Researcher: A phenylalanine on one of the target's helices offers its ring to the binder, between a flexible-looking loop and a patch of basic residues. The target is a corrinoid adenosyltransferase from an unclassified Parcubacteria group bacterium, and the design is a 68-residue minibinder.

Target: MRTKFYTKNGDKGKTKLGKRTLSKDHELFEFLGACDQLNSWLGIMQTSIPKKKKKVVDTVAVVNDIQNMLFICMAEAAGTYFTPGKPDIRINDRHIELLEDIVARIDSCVPTIRHFVVPGGILSAAQFDYARTLARTVERTGVTLNRKKKLAPTLLMFLNRLSSVLFALARYENYDAKRKERAPQY

Starting binder: MKSRDDQILDAHDEAEEEVDAFLQRLFQSYEDAGDEENADKVRFLILKVPVMFLIQYGKLVEALEAAS

Folding the sequences together gives this model.
Amino acid sequence: MRTKFYTKNGDKGKTKLGKRTLSKDHELFEFLGACDQLNSWLGIMQTSIPKKKKKVVDTVAVVNDIQNMLFICMAEAAGTYFTPGKPDIRINDRHIELLEDIVARIDSCVPTIRHFVVPGGILSAAQFDYARTLARTVERTGVTLNRKKKLAPTLLMFLNRLSSVLFALARYENYDAKRKERAPQY
Amino acid sequence: MKSRDDQILDAHDEAEEEVDAFLQRLFQSYEDAGDEENADKVRFLILKVPVMFLIQYGKLVEALEAAS
């Protein structure tokens, strides 16, 4: 039996009933837990990102954007995305375009010869590779949830893009670190 | 009779109601002042807080069931 839809925050009687019903939705809570785990890891690892003098991508800003988008996708999946001031905040094409632009900018400057490199390198790159595996879990749990409850196509596209963006960021971190090491020693 | 578990879950709901009421008032204060930047930040908190409470609610339910 499907759970009742979550109502607007101002309807507290229905909110209380809806939360108890939602708390028994295993697929929803597996997805929310995976998102929460990835978001928490991004919070931890961003303190390890080296400061950069010249940057193609502001890596910390991108991490913070991804964390905000994870909250948007969690709210959308849970049906709690109602906010004051229209329009409601949902995953949309601009979020997808932002992720795709980040990948394209990294691809334009980072060599593609890393096909056989194991995850690793400097600490932040290794942590982005771990984040990539967490993003794959988010996508898997999202696909499972989608079978039970129809998710918006843009939300599914976002879940599909997460691991690619995190992979690109790992490549960028190693690339930037190696570029600094090429500075002339006399 | 309202169980200990139900009292804990109801307290969680009451806390969420208080946070939501505060955030709605704060949002309105920034809107009235024309402070779009802070209004947008509060609007995003209004999105995030219900998700945080829902995740915590699920964990509370699991913990209460495990302790019973």

Modeller: All structures and binding outcomes here are computed, with no experiment behind them. The binder's second helix lies across that phenylalanine, target F71, while acidic residues on its first helix pair with target K19 and R20. Each trial alters the parent sequence, meaning the best binder so far.

Researcher: Take F27Y. Binder F27, in the first helix, rests against P84 in the target's loop. Does the substitution compromise binding relative to the parent sequence?

Modeller: No, the prediction roughly matches it, and the parent sequence stays. Y27 lies against target T83 and K86 instead. Binder Q24 gains a hydrogen bond to the target's F82 backbone while binder R43 loses one to P84, so the changes may cancel.

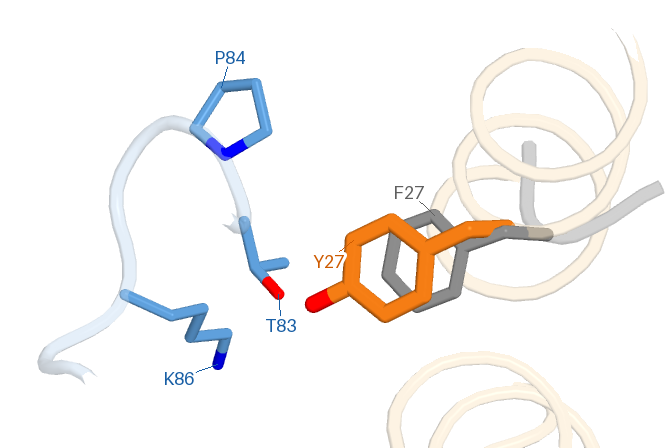
F27Y near target T83, P84 and K86, with the old side chain gray, the new one orange and target residues blue. In every panel, a dashed line is a polar contact in that particular model; some don't hold up in repeat predictions, and the text doesn't count them.

Researcher: In the second helix, I46 touches target T83 and P84, and L47 nestles among target I72, A75, Y81, T83 and I89. How does I46Y with L47P stack up?

Modeller: Far behind, with no reliable complex predicted. Proline lacks the backbone NH a helix needs and would probably leave that hydrophobic pocket unfilled, though the tyrosine may contribute too.

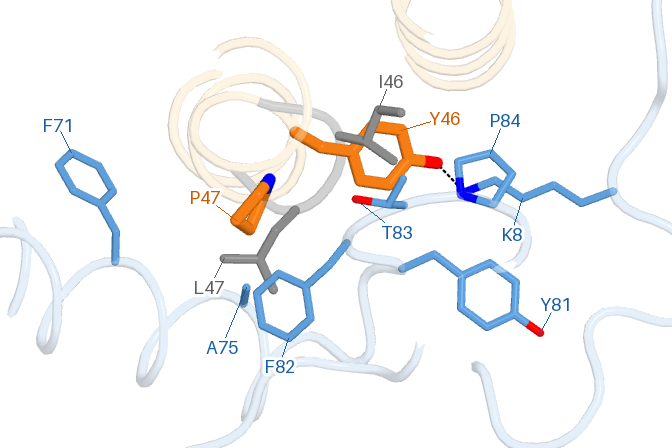
I46Y and L47P with target F71, A75, Y81, T83 and P84.

Researcher: Binder M52 touches target F71. Binder Y57 lies along target K19, R20 and S23, hydrogen bonding to R20. True or false: with M52V and Y57W, the binder no longer binds as well as the parent sequence.

Modeller: True, it is predicted to bind far less well, and its placement is uncertain. Valine has less reach, and tryptophan is bulkier and lacks the hydroxyl. Either could be responsible.

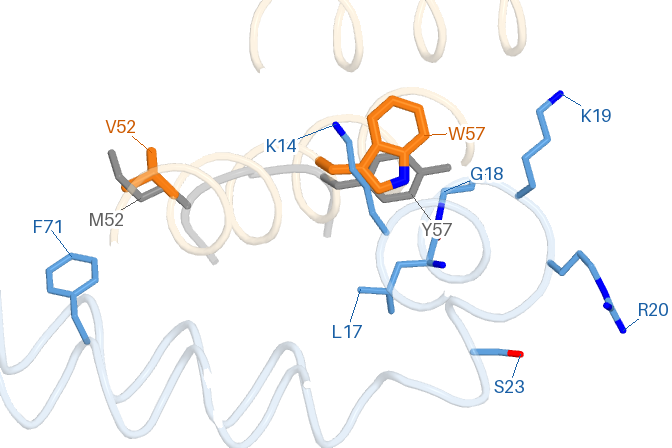
M52V and Y57W with target K19, R20, S23 and F71.

Researcher: Can you tell me whether Y57Q alone, replacing that same ring beside target K19, R20 and S23, improves or worsens binding?

Modeller: It greatly worsens predicted binding. Q57 still touches R20 and S23, but the K19 contact and the hydrogen bond go, as does binder D6's salt bridge to R20. Tyrosine's combination of a flat ring and a hydroxyl seems to suit these long basic side chains.

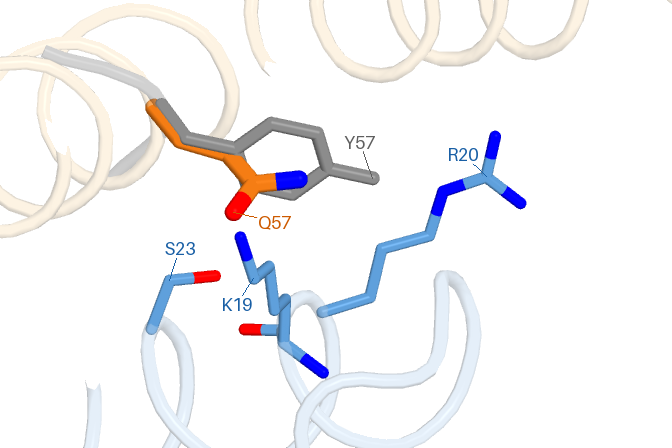
Y57Q with target K19, R20 and S23.

Researcher: Next come I46L, at the contact with target T83 and P84, and L54M, where leucine sits among target K19, L22, F29 and L32. Would this variant bind less well?

Modeller: Yes, far less well in the prediction, and the binder shifts. L46 only grazes target F82, while M54 trades F29 for A78. Both remain hydrophobic, so shape probably matters at one or both positions.

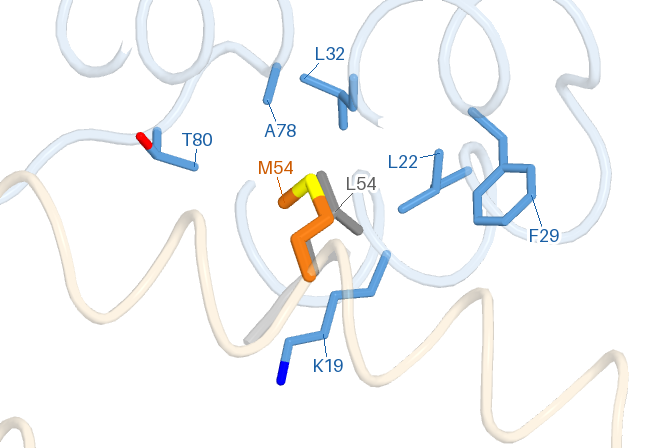
L54M with target K19, L22, F29, L32 and A78.

Researcher: Binder R43 hydrogen bonds to the target backbone at P84, G85 and P87, and touches I89. Binder V51 fits against target F71, M74 and A75. Does R43D with V51M compromise binding?

Modeller: Yes, severely; no dependable binding arrangement is predicted. Aspartate cannot donate hydrogen bonds to backbone carbonyls as arginine does, and methionine may overfill valine's space. Their effects can't be separated.

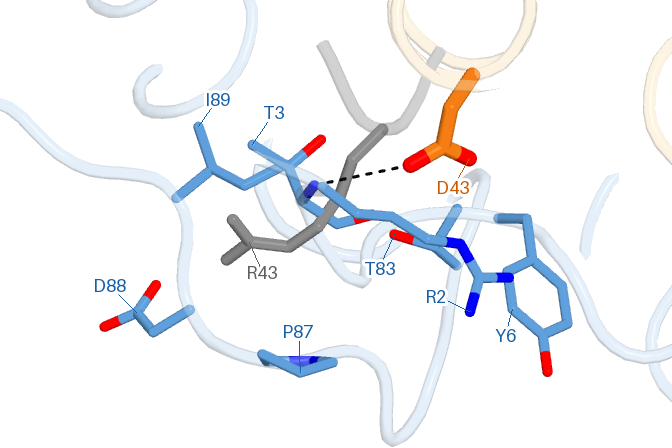
R43D with target T83, P87, D88 and I89.

Researcher: Binder L9, in the first helix, just brushes target R20. How does L9R compare with the parent sequence?

Modeller: It is predicted to fall far behind, without a well-defined complex. So faint a contact doesn't explain that. Leucine may support the binder's own fold, and a positive charge near R20 could add repulsion.

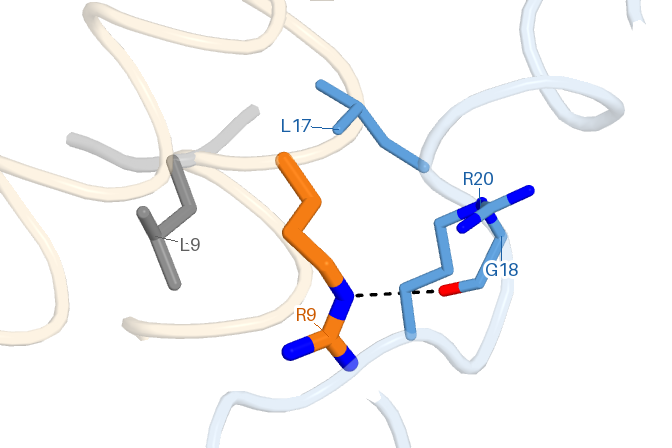
L9R with target L17, G18 and R20.

Researcher: True or false: F27N, replacing the ring against target P84, leaves the binder binding less well.

Modeller: True, by a wide predicted margin, and the binder has no convincing placement. A small polar amide probably cannot supply the broad surface that phenylalanine or tyrosine offers the loop.

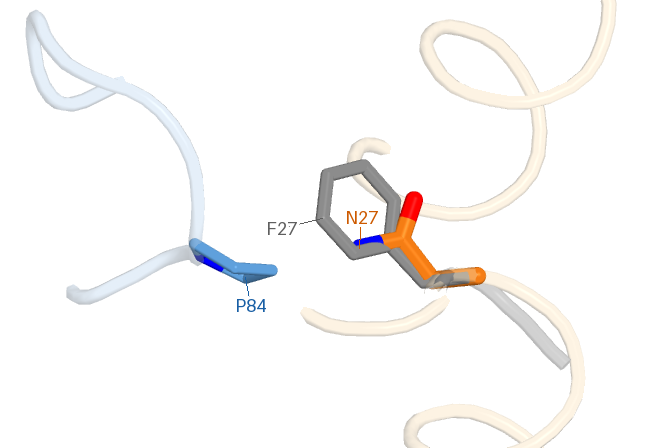
F27N laid onto the earlier design's pose, with target P84.

Researcher: Binder G58 lightly touches target S23 and F29, and binder K59 grazes target D36. Do G58T and K59N together improve or worsen binding?

Modeller: They worsen predicted binding, though less drastically. T58 settles against F29, but N59 makes no lasting contact. Losing the positive charge near D36 may cost something, or threonine may crowd the space glycine leaves.

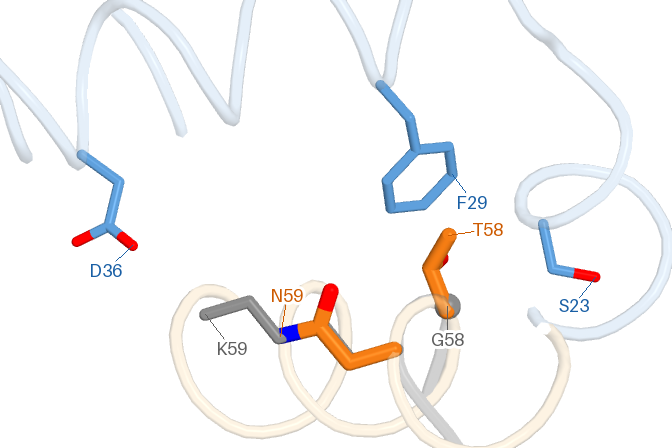
G58T and K59N with target S23, F29 and D36.

Researcher: Would F27L, putting an aliphatic side chain where the ring meets target P84, bind less well?

Modeller: Yes, it is expected to bind much less well. L27 has no persistent target contact, and binder R43 loses its hydrogen bonds to P84 and P87 and its contact with I89. Hydrophobicity alone appears insufficient; an aromatic ring may help hold the loop where R43 can reach it.

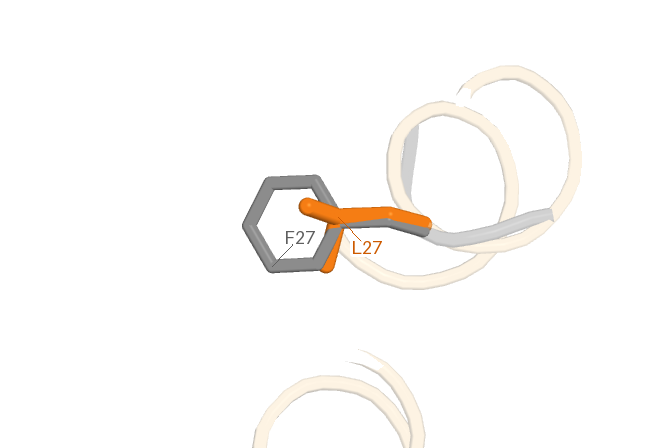
F27L with the old binder laid onto the new pose, and no target residue close enough to be drawn.

Researcher: R43V replaces the arginine bonded to the target's loop, and M52S the methionine on target F71. Does the pair compromise binding?

Modeller: Yes, heavily, and the prediction yields no trustworthy complex. Valine's side chain cannot hydrogen bond, and serine offers little to cover a ring. Both losses are plausible causes, but neither is isolated.

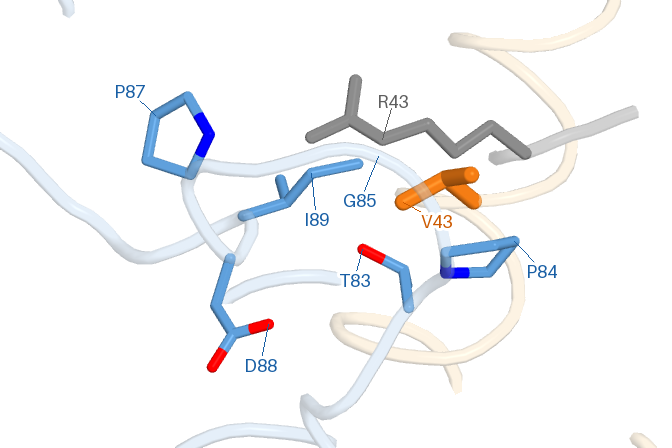
R43V laid onto the earlier design's pose, with target P84, G85, P87 and I89.

Researcher: How does L54S stack up, replacing the leucine among target K19, L22, F29 and L32?

Modeller: Far behind in predicted binding, with no settled position on the target. Serine likely leaves a gap and puts a hydroxyl into a mostly hydrophobic patch that leucine fits well.

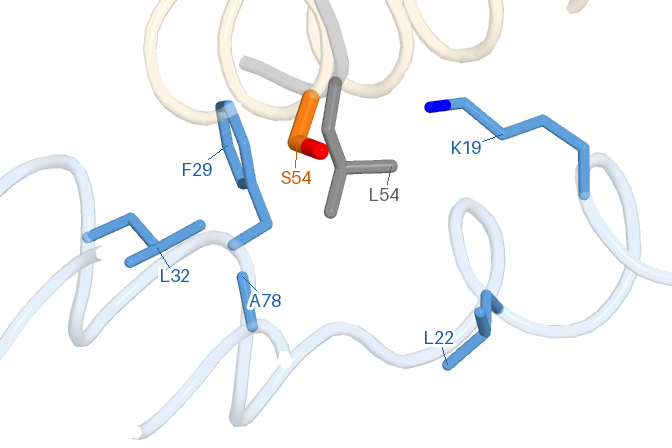
L54S with target K19, L22, F29, L32 and A78.

Researcher: Binder K48 lies against target F71. True or false: K48Y binds less well than the parent sequence.

Modeller: True, much less well as modelled, and the complex is poorly defined. Lysine's flexible chain can drape over a ring, whereas a rigid tyrosine may not fit, though there are no reliable contacts to confirm that.

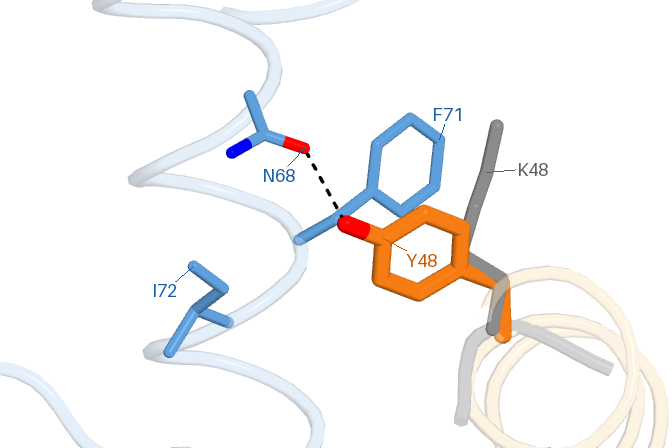
K48Y with target N68, F71 and I72.

Researcher: Neither D20 in the binder's first helix nor L45 in its second has a lasting target contact. Can you tell me whether D20L with L45E improves or worsens binding?

Modeller: It improves predicted binding, and this variant becomes the parent sequence. L20 only skims target Y6, and E45 stays out of contact. Elsewhere, binder E31 gains a salt bridge to target K86 and binder L47 reaches F71, while F27, R43 and I46 lose contacts with target P84. The new side chains' contacts don't explain the gain. Leucine favors helices more than aspartate does, so an indirect effect is possible, but neither substitution can be credited alone.

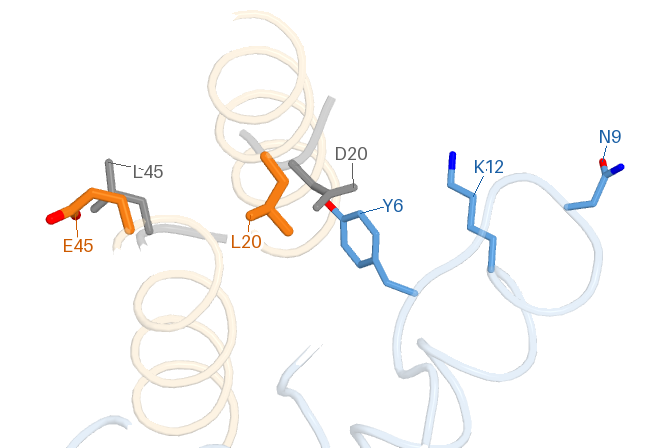
D20L and L45E with target Y6, N9 and K12.

Researcher: Binder D13 touches target K16 and forms a salt bridge with K19, and binder V51 sits against target F71, M74 and A75. Would D13K with V51Q bind less well than the new parent sequence?

Modeller: Yes, far less well by prediction, with no credible placement. D13K turns a charge attraction into likely repulsion, and V51Q brings a longer, polar group into a hydrophobic spot. Either might suffice.

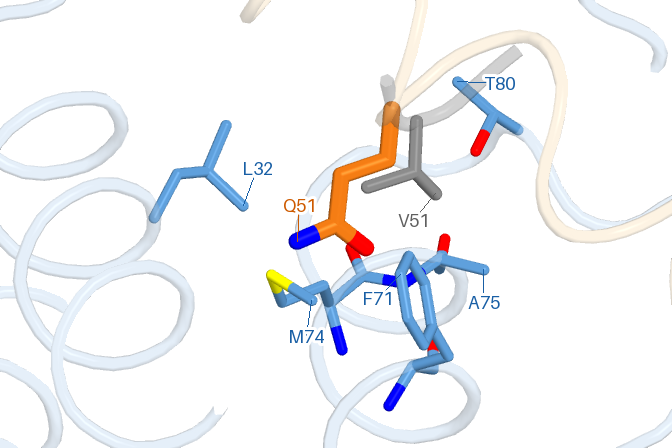
V51Q laid onto the earlier design's pose, with target F71, M74 and A75.

Researcher: Binder L9 brushes target R20, and binder L47 now contacts target F71, I72, A75 and I89. Does L9N with L47V compromise binding?

Modeller: Yes, the predicted loss is large, and the binder moves. N9 grazes target L17, and V47 makes only glancing contacts around its pocket. Binder D6 loses its salt bridge to R20, and binder E62 comes near the like-charged target E30. Valine may be too short, but losing L9 could also matter, as L9R suggests.

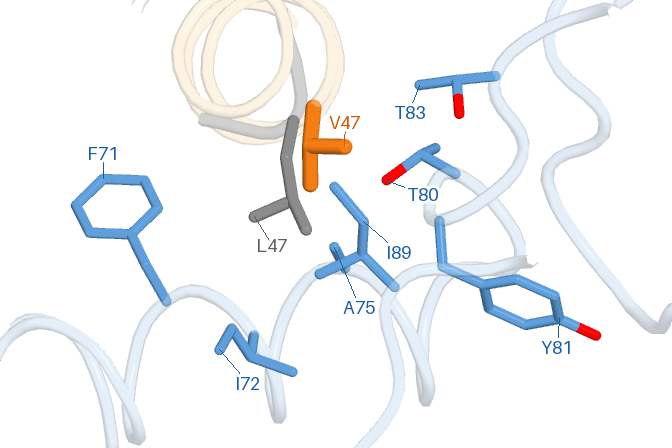
L47V with target F71, I72, A75, Y81, T83 and I89.

Researcher: In this parent sequence, binder F27 rests against target T83 and K86. How does F27Y stack up here?

Modeller: Ahead in predicted binding, so it is kept. Y27 lies against target P84, binder I46 regains P84, and binder R43 hydrogen bonds to T83 and the P84 backbone, although binder E31 loses its salt bridge. The ring seems to reseat the loop. The same substitution looks neutral in the starting binder, so its value apparently depends on D20L, L45E or both.

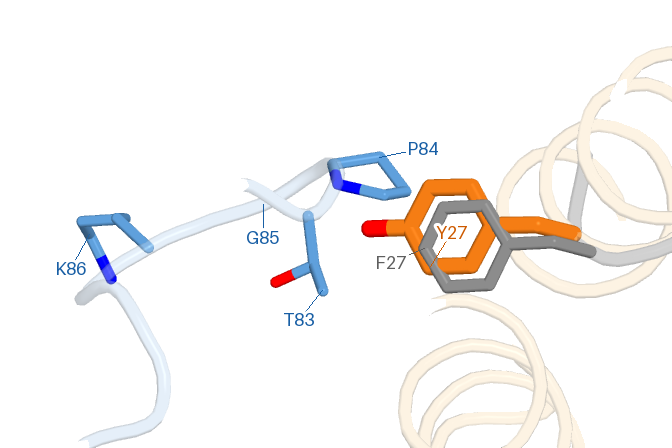
F27Y with target T83, P84, G85 and K86.

Researcher: Which design comes out best overall?

Modeller: The one carrying D20L, F27Y and L45E. Its interface is confidently modelled, and it is predicted to bind better than the starting binder.

Final binder: MKSRDDQILDAHDEAEEEVLAFLQRLYQSYEDAGDEENADKVRFEILKVPVMFLIQYGKLVEALEAAS

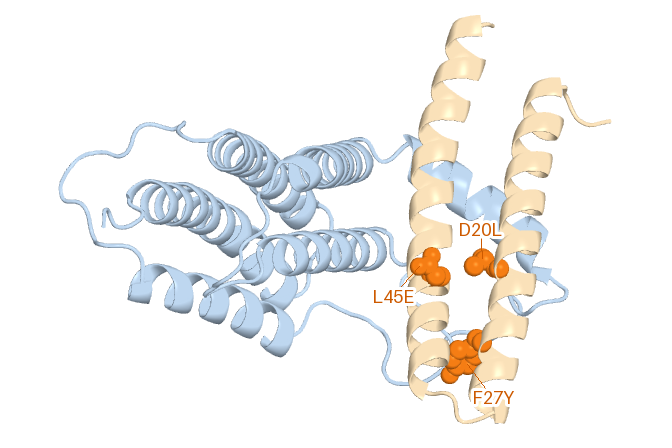
The final complex, with the target pale blue, the binder pale orange and side chains that differ from the start as orange spheres.

Researcher: What does this target want from a binder?

Modeller: The predictions favor closely fitted hydrophobic side chains along the second helix: L47 and V51 around target F71, I72 and A75, and L54 against target L22, F29 and L32, with K48 and M52 flanking F71. At the target's P84 loop they favor an aromatic residue at binder position 27, with I46 for packing and R43 for backbone hydrogen bonds. At target K19 and R20 they favor binder Y57 and the acidic D6, D13 and E16, while binder K59 pairs with target D36.

The evidence is clearest for L9, position 27, K48, L54 and Y57, each changed alone; the others rest on paired substitutions or contacts. The predictions argue against shrinking the hydrophobic anchors or making them polar, putting proline in the helix, adding positive charge near target K19 and R20, or assuming that a residue with little target contact is free to change.